A phenylalanine sits in a loop of our target, a DUF2124 domain-containing protein, and three side chains of an 89-residue helical minibinder gather around it. Every structure and binding outcome we will see is computed, with none measured by experiment.

Here is the target: MKFVSKKDALSGILNPFRELVRDSKKITFIGSVGFCTPFAELMAYVIRGTKKEMVYIAGLDAEHAREIISDTHGMRLGEETDPHADTIVLLGGLAMPKIGVDVADMKKLIEELTGGDGLIIGSCFMGIFERSGWYEHINFDYVLNSIIDNELWKR

And here is the starting binder: SAQAVIERFERLVDRYNELTDELDDVFRNTDDEEESMRIKLQAADVLRAMFRLLEHAADNRIVTPSQDLSLMKMVGAAVFRYVRVMFND

Structure prediction before any mutation:
Amino acid sequence: MKFVSKKDALSGILNPFRELVRDSKKITFIGSVGFCTPFAELMAYVIRGTKKEMVYIAGLDAEHAREIISDTHGMRLGEETDPHADTIVLLGGLAMPKIGVDVADMKKLIEELTGGDGLIIGSCFMGIFERSGWYEHINFDYVLNSIIDNELWKR
Amino acid sequence: SAQAVIERFERLVDRYNELTDELDDVFRNTDDEEESMRIKLQAADVLRAMFRLLEHAADNRIVTPSQDLSLMKMVGAAVFRYVRVMFND
């Protein structure tokens, strides 16, 4: 077994993310209020020069979806906009027990936003999507799972 | 300087950990949704500041790749603590 990556959580997510969305034209990030928003802004920052449209939804609130736009201070949320997209990025904060998002409702939202035909990416810490049972309901195409503490030492 | 960035980053991590402890206390004692939301939003602002500082230091080559990795590990540890509190572990 060969060690593949030396990048820690944030560096180890951002490069693969850029590659995964290379052909995406519009990306809607979905995350929890508070915790997920800085991560969405960071991921948008990584691809800021690529002409992709980017949108953020807090929880299930698609009616108040916001643009993610660049300004002099980095990426921020802008005006309300249409959240339909060819790519969905689900952030793991959604699946935390204290947030209380119903995964069945999220599945329906994802299908509506993509017309049932989109690239579905998860990005989470410590296997939150799997631990919360979201793998049983969401057909993720990819999951970027960060294990930042590296509690496991590879042989 | 790299040292100034690292010291500022350490203060942000300390603040994030303080907010995580406050959030844990709210969950354990009162479970007040308005208070917990306020703390979550403050923690998000600190996390954003950490990310912007990392972006600045890397983009301007203020820190070495080894230092950048070390700072990223500190963010990860702080986020891990926060996730454990949110996961009610």
């Amino acid at each position: 077994m060969k060690f593949v990556s030396k990048k820690d959580a944030l560096s180890g997510i951002l490069n693969p993310f850029r590659e995964l969305v290379r052909d995406s034209k519009k990306i809607t990030f979905i995350g929890s209020v508070g915790f997920c928003t800085p991560f969405a802004e960071l991921m948008a920052y990584v691809i800021r020069g690529t002409k992709k449209e980017m949108v953020y939804i807090a929880g299930l609130d698609a009616e108040h979806a916001r643009e993610i736009i660049s300004d002099t201070h980095g990426m921020r949320l802008g005006e309300e906009t249409d959240p339909h997209a060819d790519t969905i990025v689900l952030l793991g904060g959604l699946a935390m027990p204290k947030i209380g998002v119903d995964v069945a409702d999220m599945k329906k939202l994802i299908e509506e936003l993509t017309g049932g035909d989109g690239l579905i990416i998860g990005s989470c810490f410590m296997g939150i999507f799997e631990r919360s049972g979201w793998y049983e309901h969401i057909n993720f195409d990819y999951v970027l799972n960060s294990i930042i503490d590296n509690e496991l030492w590879k042989r | 300087s790299a040292q100034a960035v690292i010291e500022r980053f350490e203060r942000l991590v300390d603040r994030y950990n303080e907010l995580t402890d406050e959030l844990d206390d709210v969950f354990r004692n009162t479970d007040d949704e308005e208070e917990s939301m306020r703390i979550k939003l403050q923690a998000a602002d600190v996390l954003r500041a950490m990310f912007r500082l990392l972006e600045h230091a890397a983009d301007n080559r203020i820190v070495t790749p080894s230092q950048d990795l070390s700072l990223m590990k500190m963010v990860g540890a702080a986020v891990f603590r926060y996730v454990r509190v949110m996961f009610n572990d």

Each design edits the best binder so far, which we call the parent.

## Design 1

We begin with Phe51→Tyr/Arg52→Met, in binder helix 2. Phe51 nestles among target Leu10, Pro38, Phe39 and Leu42; Arg52 touches target His73 and hydrogen-bonds to the Met75 backbone. After these edits, the binder likely binds far more loosely. No reliable complex emerges. Burying a hydroxyl or losing that hydrogen bond could be responsible.

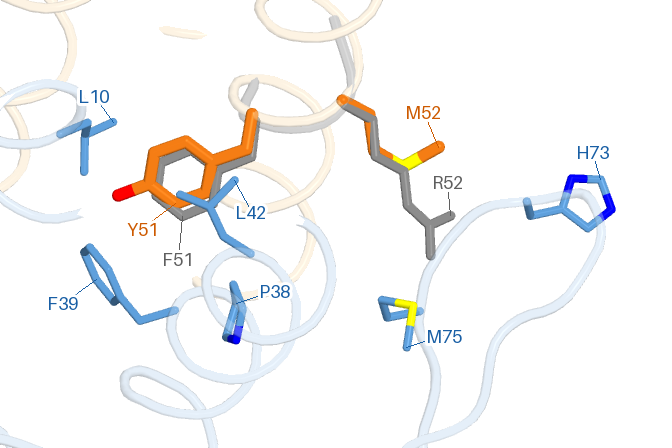
Phe51→Tyr/Arg52→Met overlaid on the parent's pose near Phe39 and His73, with old side chains gray, new ones orange and target residues blue. Each close-up shows one of several predicted models, with close polar atoms joined by dashes; the text goes by what most predictions agree on, which may be fewer bonds.

## Design 2

In helix 3, Phe80 rests on target Met126. If the binder undergoes Phe80→Arg, the complex is predicted to form more readily, and this becomes the parent. Arginine keeps that contact and hydrogen-bonds to the target's Ile148 backbone, though that bond need not explain the gain.

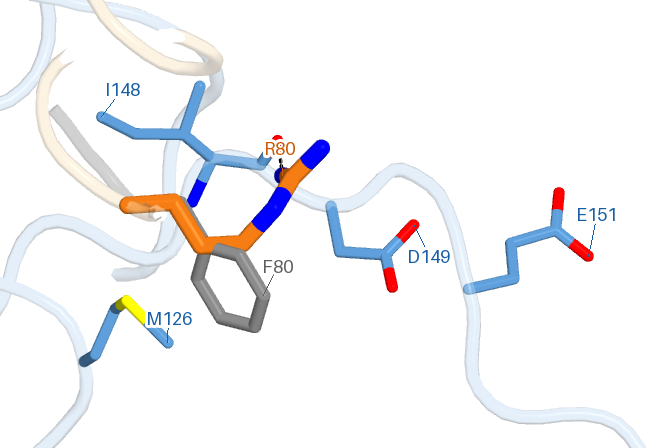
Phe80→Arg beside target Met126 and Ile148.

## Design 3

One turn along, Arg84 grazes target Met126. Predicted binding with Arg84→Leu holds. Leucine settles against Met126 while binder Arg80 loses its hydrogen bond, with no apparent net benefit.

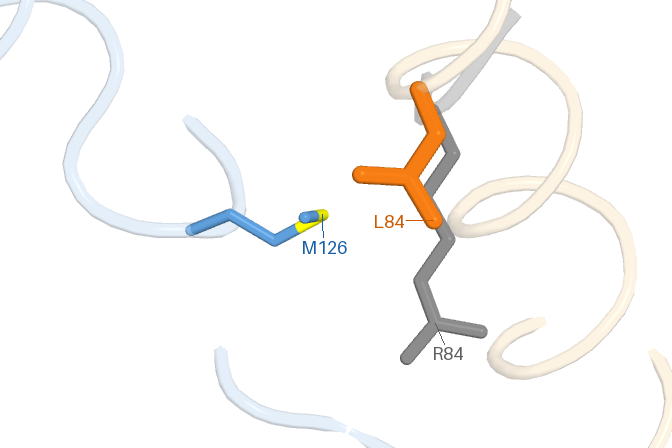
Arg84→Leu beside target Met126.

## Design 4

Now take Asp59→His/Leu69→Arg. Asp59, in helix 2, bonds with target Tyr45 and Arg48; Leu69, in helix 3, has no lasting partner. Modelled binding stays level. Histidine loses both links while Arg69 forms a salt bridge with target Asp8, possibly an even trade.

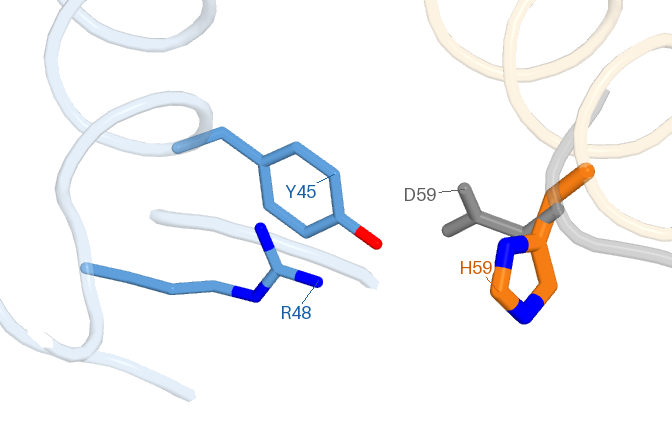
Asp59→His near target Tyr45 and Arg48.

## Design 5

Arg80 meets target Met126 and Ile148, and Val83 meets target Met126 and Ile128. If we introduce Arg80→Leu/Val83→Leu, we see looser predicted binding. Leu80 keeps its neighbours without the hydrogen bond, and Leu83 shifts to target Phe35, Met96 and Phe125. Extra bulk at 83 may fit poorly, but we cannot separate the edits.

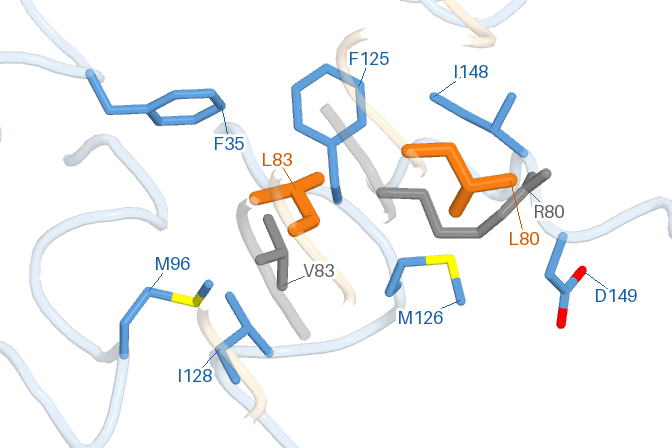
Arg80→Leu/Val83→Leu among target Phe35, Met96, Phe125, Met126 and Ile148.

## Design 6

In helix 1, Phe27 leans on target Lys98. The binder bearing Phe27→Gly is expected to engage the target as tightly as the parent does. Binder Met86 takes up the lost contact, perhaps compensating, and Arg80's hydrogen bond disappears without evident cost.

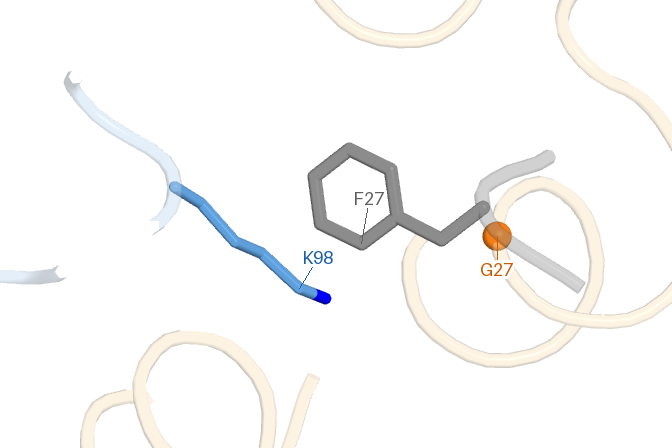
Phe27→Gly beside target Lys98.

## Design 7

Leu41, in helix 2, skims target Val33 and Gly34. After Leu41→Arg, the binder likely binds as before. Arginine finds no stable partner, suggesting a peripheral position.

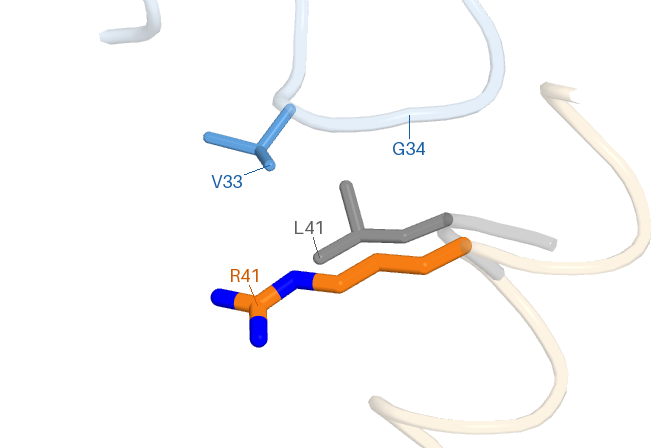
Leu41→Arg near target Val33 and Gly34.

## Design 8

Glu55, in helix 2, lies against target Leu42 and Tyr45. With Glu55→Thr, the complex is predicted to form more readily, and we carry the edit forward. Threonine keeps the Tyr45 contact; binder Arg52 gains a salt bridge to target Asp71, while binder Asp59 loses one to target Arg48. Removing a charge from beside hydrophobic side chains plausibly helps.

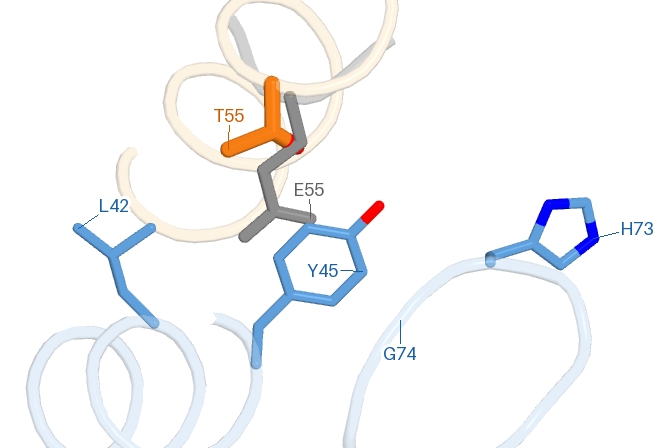
Glu55→Thr beside target Leu42 and Tyr45.

## Design 9

Staying with this neighbour of target Tyr45, we try Thr55→Met. Computed binding holds, so threonine stays. Methionine also reaches target Leu42, which suggests that shedding glutamate matters more than extra packing.

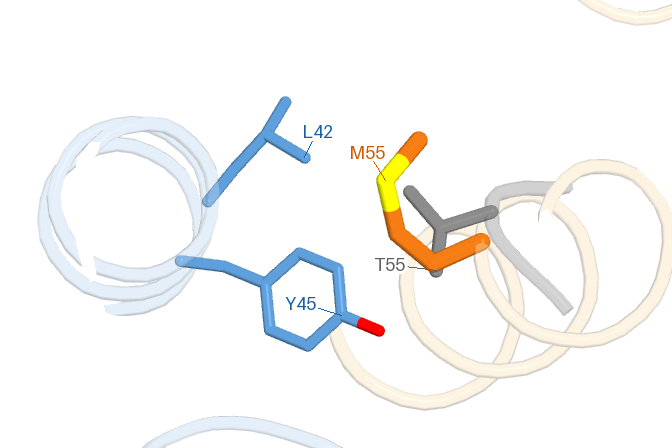
Thr55→Met beside target Leu42 and Tyr45.

## Design 10

We return to Phe51, in the target's hydrophobic pocket around Phe39. Predicted binding, given Phe51→His, drops. Histidine hydrogen-bonds to the target's Pro38 backbone but loses touch with Leu10. The pocket seems to prefer a nonpolar ring, even over an added hydrogen bond.

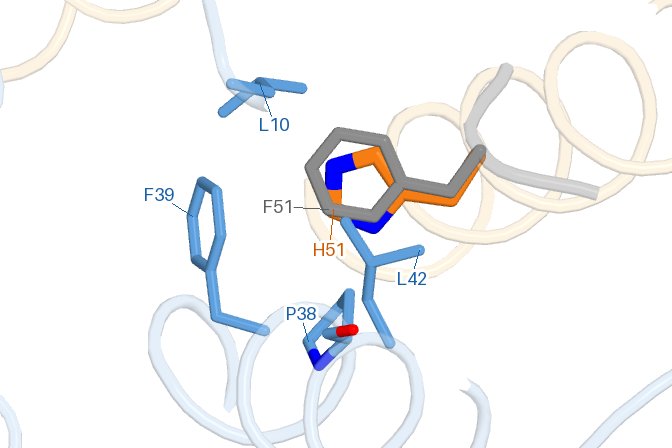
Phe51→His among target Leu10, Pro38, Phe39 and Leu42.

## Design 11

Leu47, in helix 2, touches target Phe35, Pro38 and Phe39; Phe87, in helix 3, touches target Met96, Pro97, Ile128 and Arg131. If we introduce Leu47→Phe/Phe87→Leu, we see much looser modelled binding. Phe47 loses target Phe35, and Leu87 only brushes target Pro97 and Ile128. Poorer fit at either position could explain it.

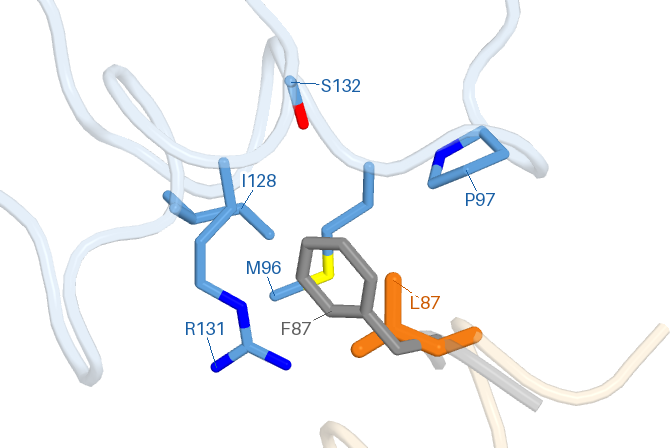
Phe87→Leu near target Met96, Pro97, Ile128 and Arg131.

## Design 12

In the current parent, Arg80 simply rests on target Met126. The binder bearing Arg80→Lys is predicted to engage as tightly as the parent. Lysine keeps that contact, probably through its similarly long hydrocarbon stem.

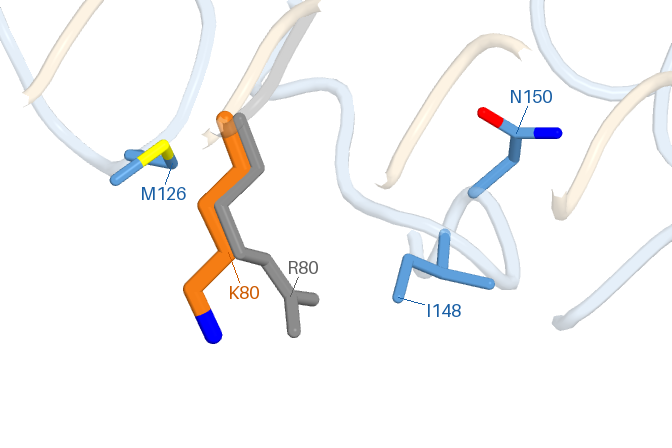
Arg80→Lys near target Met126 and Ile148.

## Design 13

Arg84 still makes only glancing contact with target Met126. After Arg84→Glu, the binder likely binds as before. Glutamate pairs with target Arg131, and the binder's Asn88 backbone bonds to target Lys98. Such polar links may only repay the cost of displacing water.

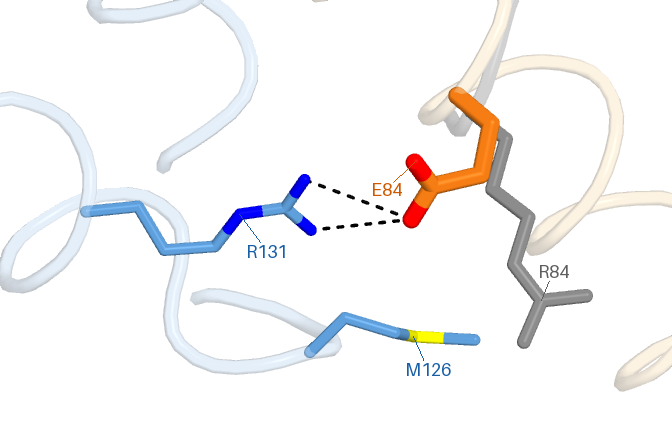
Arg84→Glu near target Met126 and Arg131.

## Design 14

Back beside target Met126, consider Arg80→His. The complex is expected to form as readily as the parent's. Histidine touches target Met126 and Ile148, so a full positive charge seems unnecessary here.

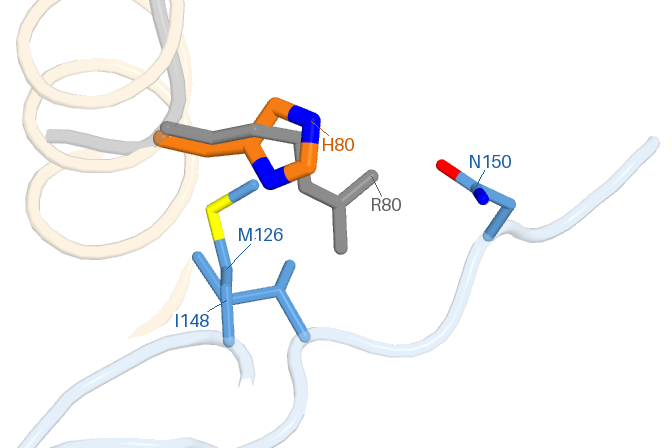
Arg80→His beside target Met126 and Ile148.

## Design 15

Leu47→Trp/Arg80→Ser changes the leucine against target Phe35, Pro38 and Phe39, and the arginine on target Met126. Predicted binding worsens sharply. Tryptophan exchanges Phe39 for target Phe125, and serine scarcely reaches Met126. Both designs with a ring at 47 fare badly, hinting at crowding, but each carries a second edit.

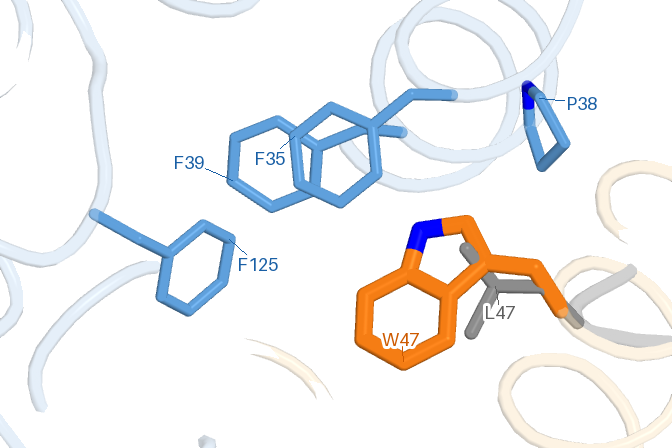
Leu47→Trp among target Phe35, Pro38, Phe39 and Phe125.

## Design 16

Leu54, in helix 2, just brushes target Leu10. Computed binding, given Leu54→Asn, stays level. Asparagine makes no lasting contact, while binder Met72 closes onto Leu10. Position 54 probably contributes little.

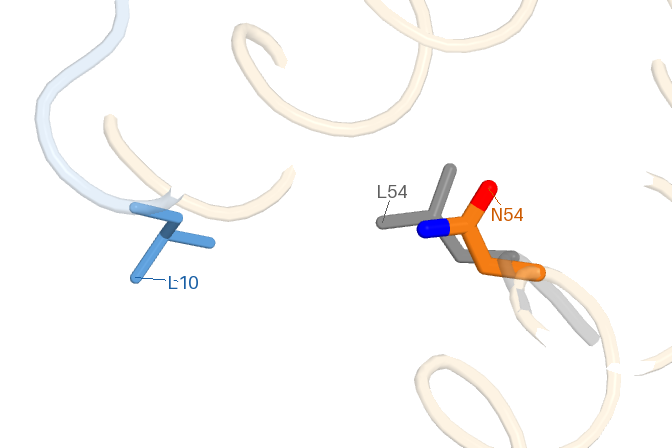
Leu54→Asn near target Leu10.

## Design 17

Met72, in helix 3, lightly touches target Ala9, Leu10 and Ser11; the binder's terminal Asp89 pairs with target Arg131. If we introduce Met72→Gln/Asp89→Asn, we see tighter predicted binding, and we have a new parent. Glutamine lies against Ala9 and Leu10 and hydrogen-bonds to the backbone of Leu10 and Ser11, while Asn89 gives up the salt bridge. An amide suits available backbone groups, making Gln72 a plausible contributor, though neither edit is tested alone.

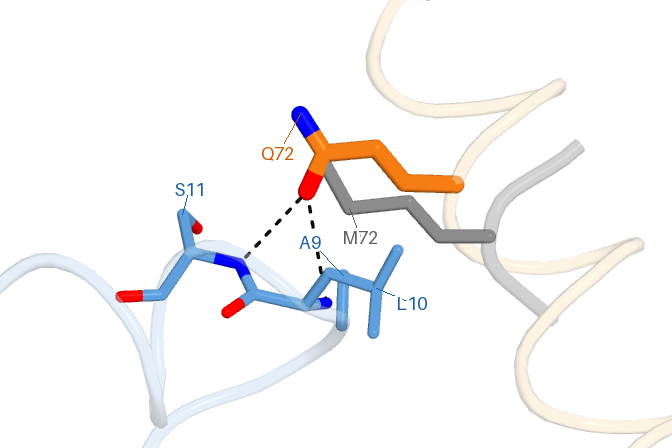
Met72→Gln beside target Ala9, Leu10 and Ser11.

## Design 18

Arg80 now hydrogen-bonds to the target's Ile148 backbone, and Phe87 touches target Pro97, Ile128 and Arg131. The binder bearing Arg80→Phe/Phe87→Ile is predicted to engage more tightly than the parent, so we keep both edits. Phe80 spreads across target Phe125, Met126, Ser146, Ile147 and Ile148, while Ile87 trades target Pro97 for Met126. Remember that arginine outranks phenylalanine in Design 2. The changed surroundings may now let the ring seat more fully, but the credit belongs to the pair.

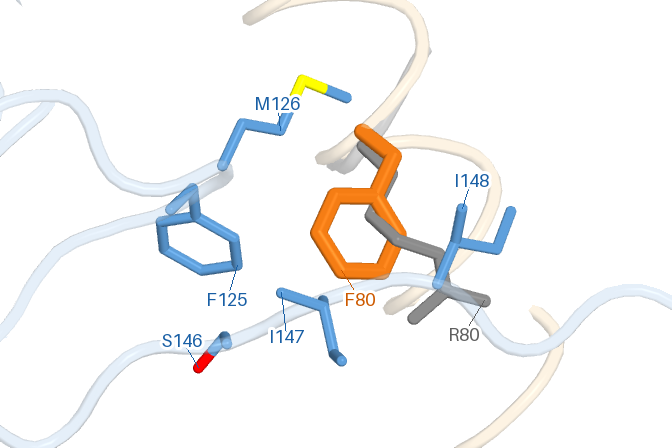
Arg80→Phe among target Phe125, Met126, Ser146, Ile147 and Ile148.

## What the target wants

Design 18 is our best, with predicted binding far better than the start's. It differs from the start by Glu55→Thr/Met72→Gln/Phe87→Ile/Asp89→Asn.

Here is its sequence: SAQAVIERFERLVDRYNELTDELDDVFRNTDDEEESMRIKLQAADVLRAMFRLLTHAADNRIVTPSQDLSLQKMVGAAVFRYVRVMINN

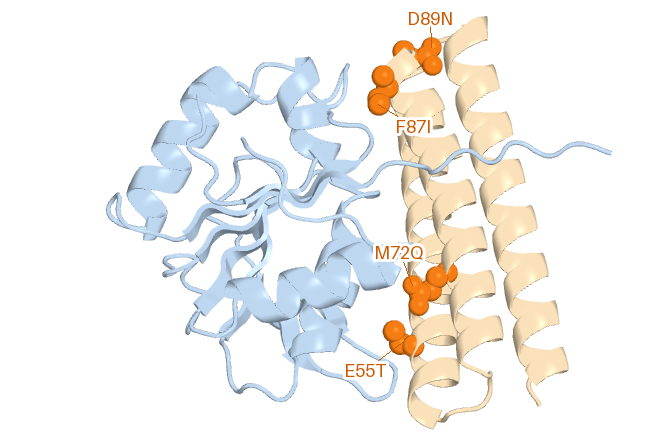
The whole final complex, with the target pale blue, the binder pale orange and side chains that differ from the start as orange spheres.

Binder helices 2 and 3 carry the interface. On helix 2, the predictions favor Leu47 and Phe51 against the target's hydrophobic patch around Pro38 and Phe39, Arg52 reaching the target's Met75 backbone, and uncharged threonine or methionine at 55.

On helix 3, they favor designs with glutamine at 72 to meet the target's backbone, compact valine at 83, and Phe80 together with Ile87 around target Met126. Much of that evidence comes from paired edits. Binder positions 27, 41, 54 and 84 tolerate the replacements tried.

The predictions argue against a more polar ring at 51 and, less certainly, against extra bulk at 47 or 83. Added salt bridges at 69 or 84 bring no predicted gain in these designs. What this target appears to want is well-fitted nonpolar side chains, flanked by hydrogen bonds to its backbone.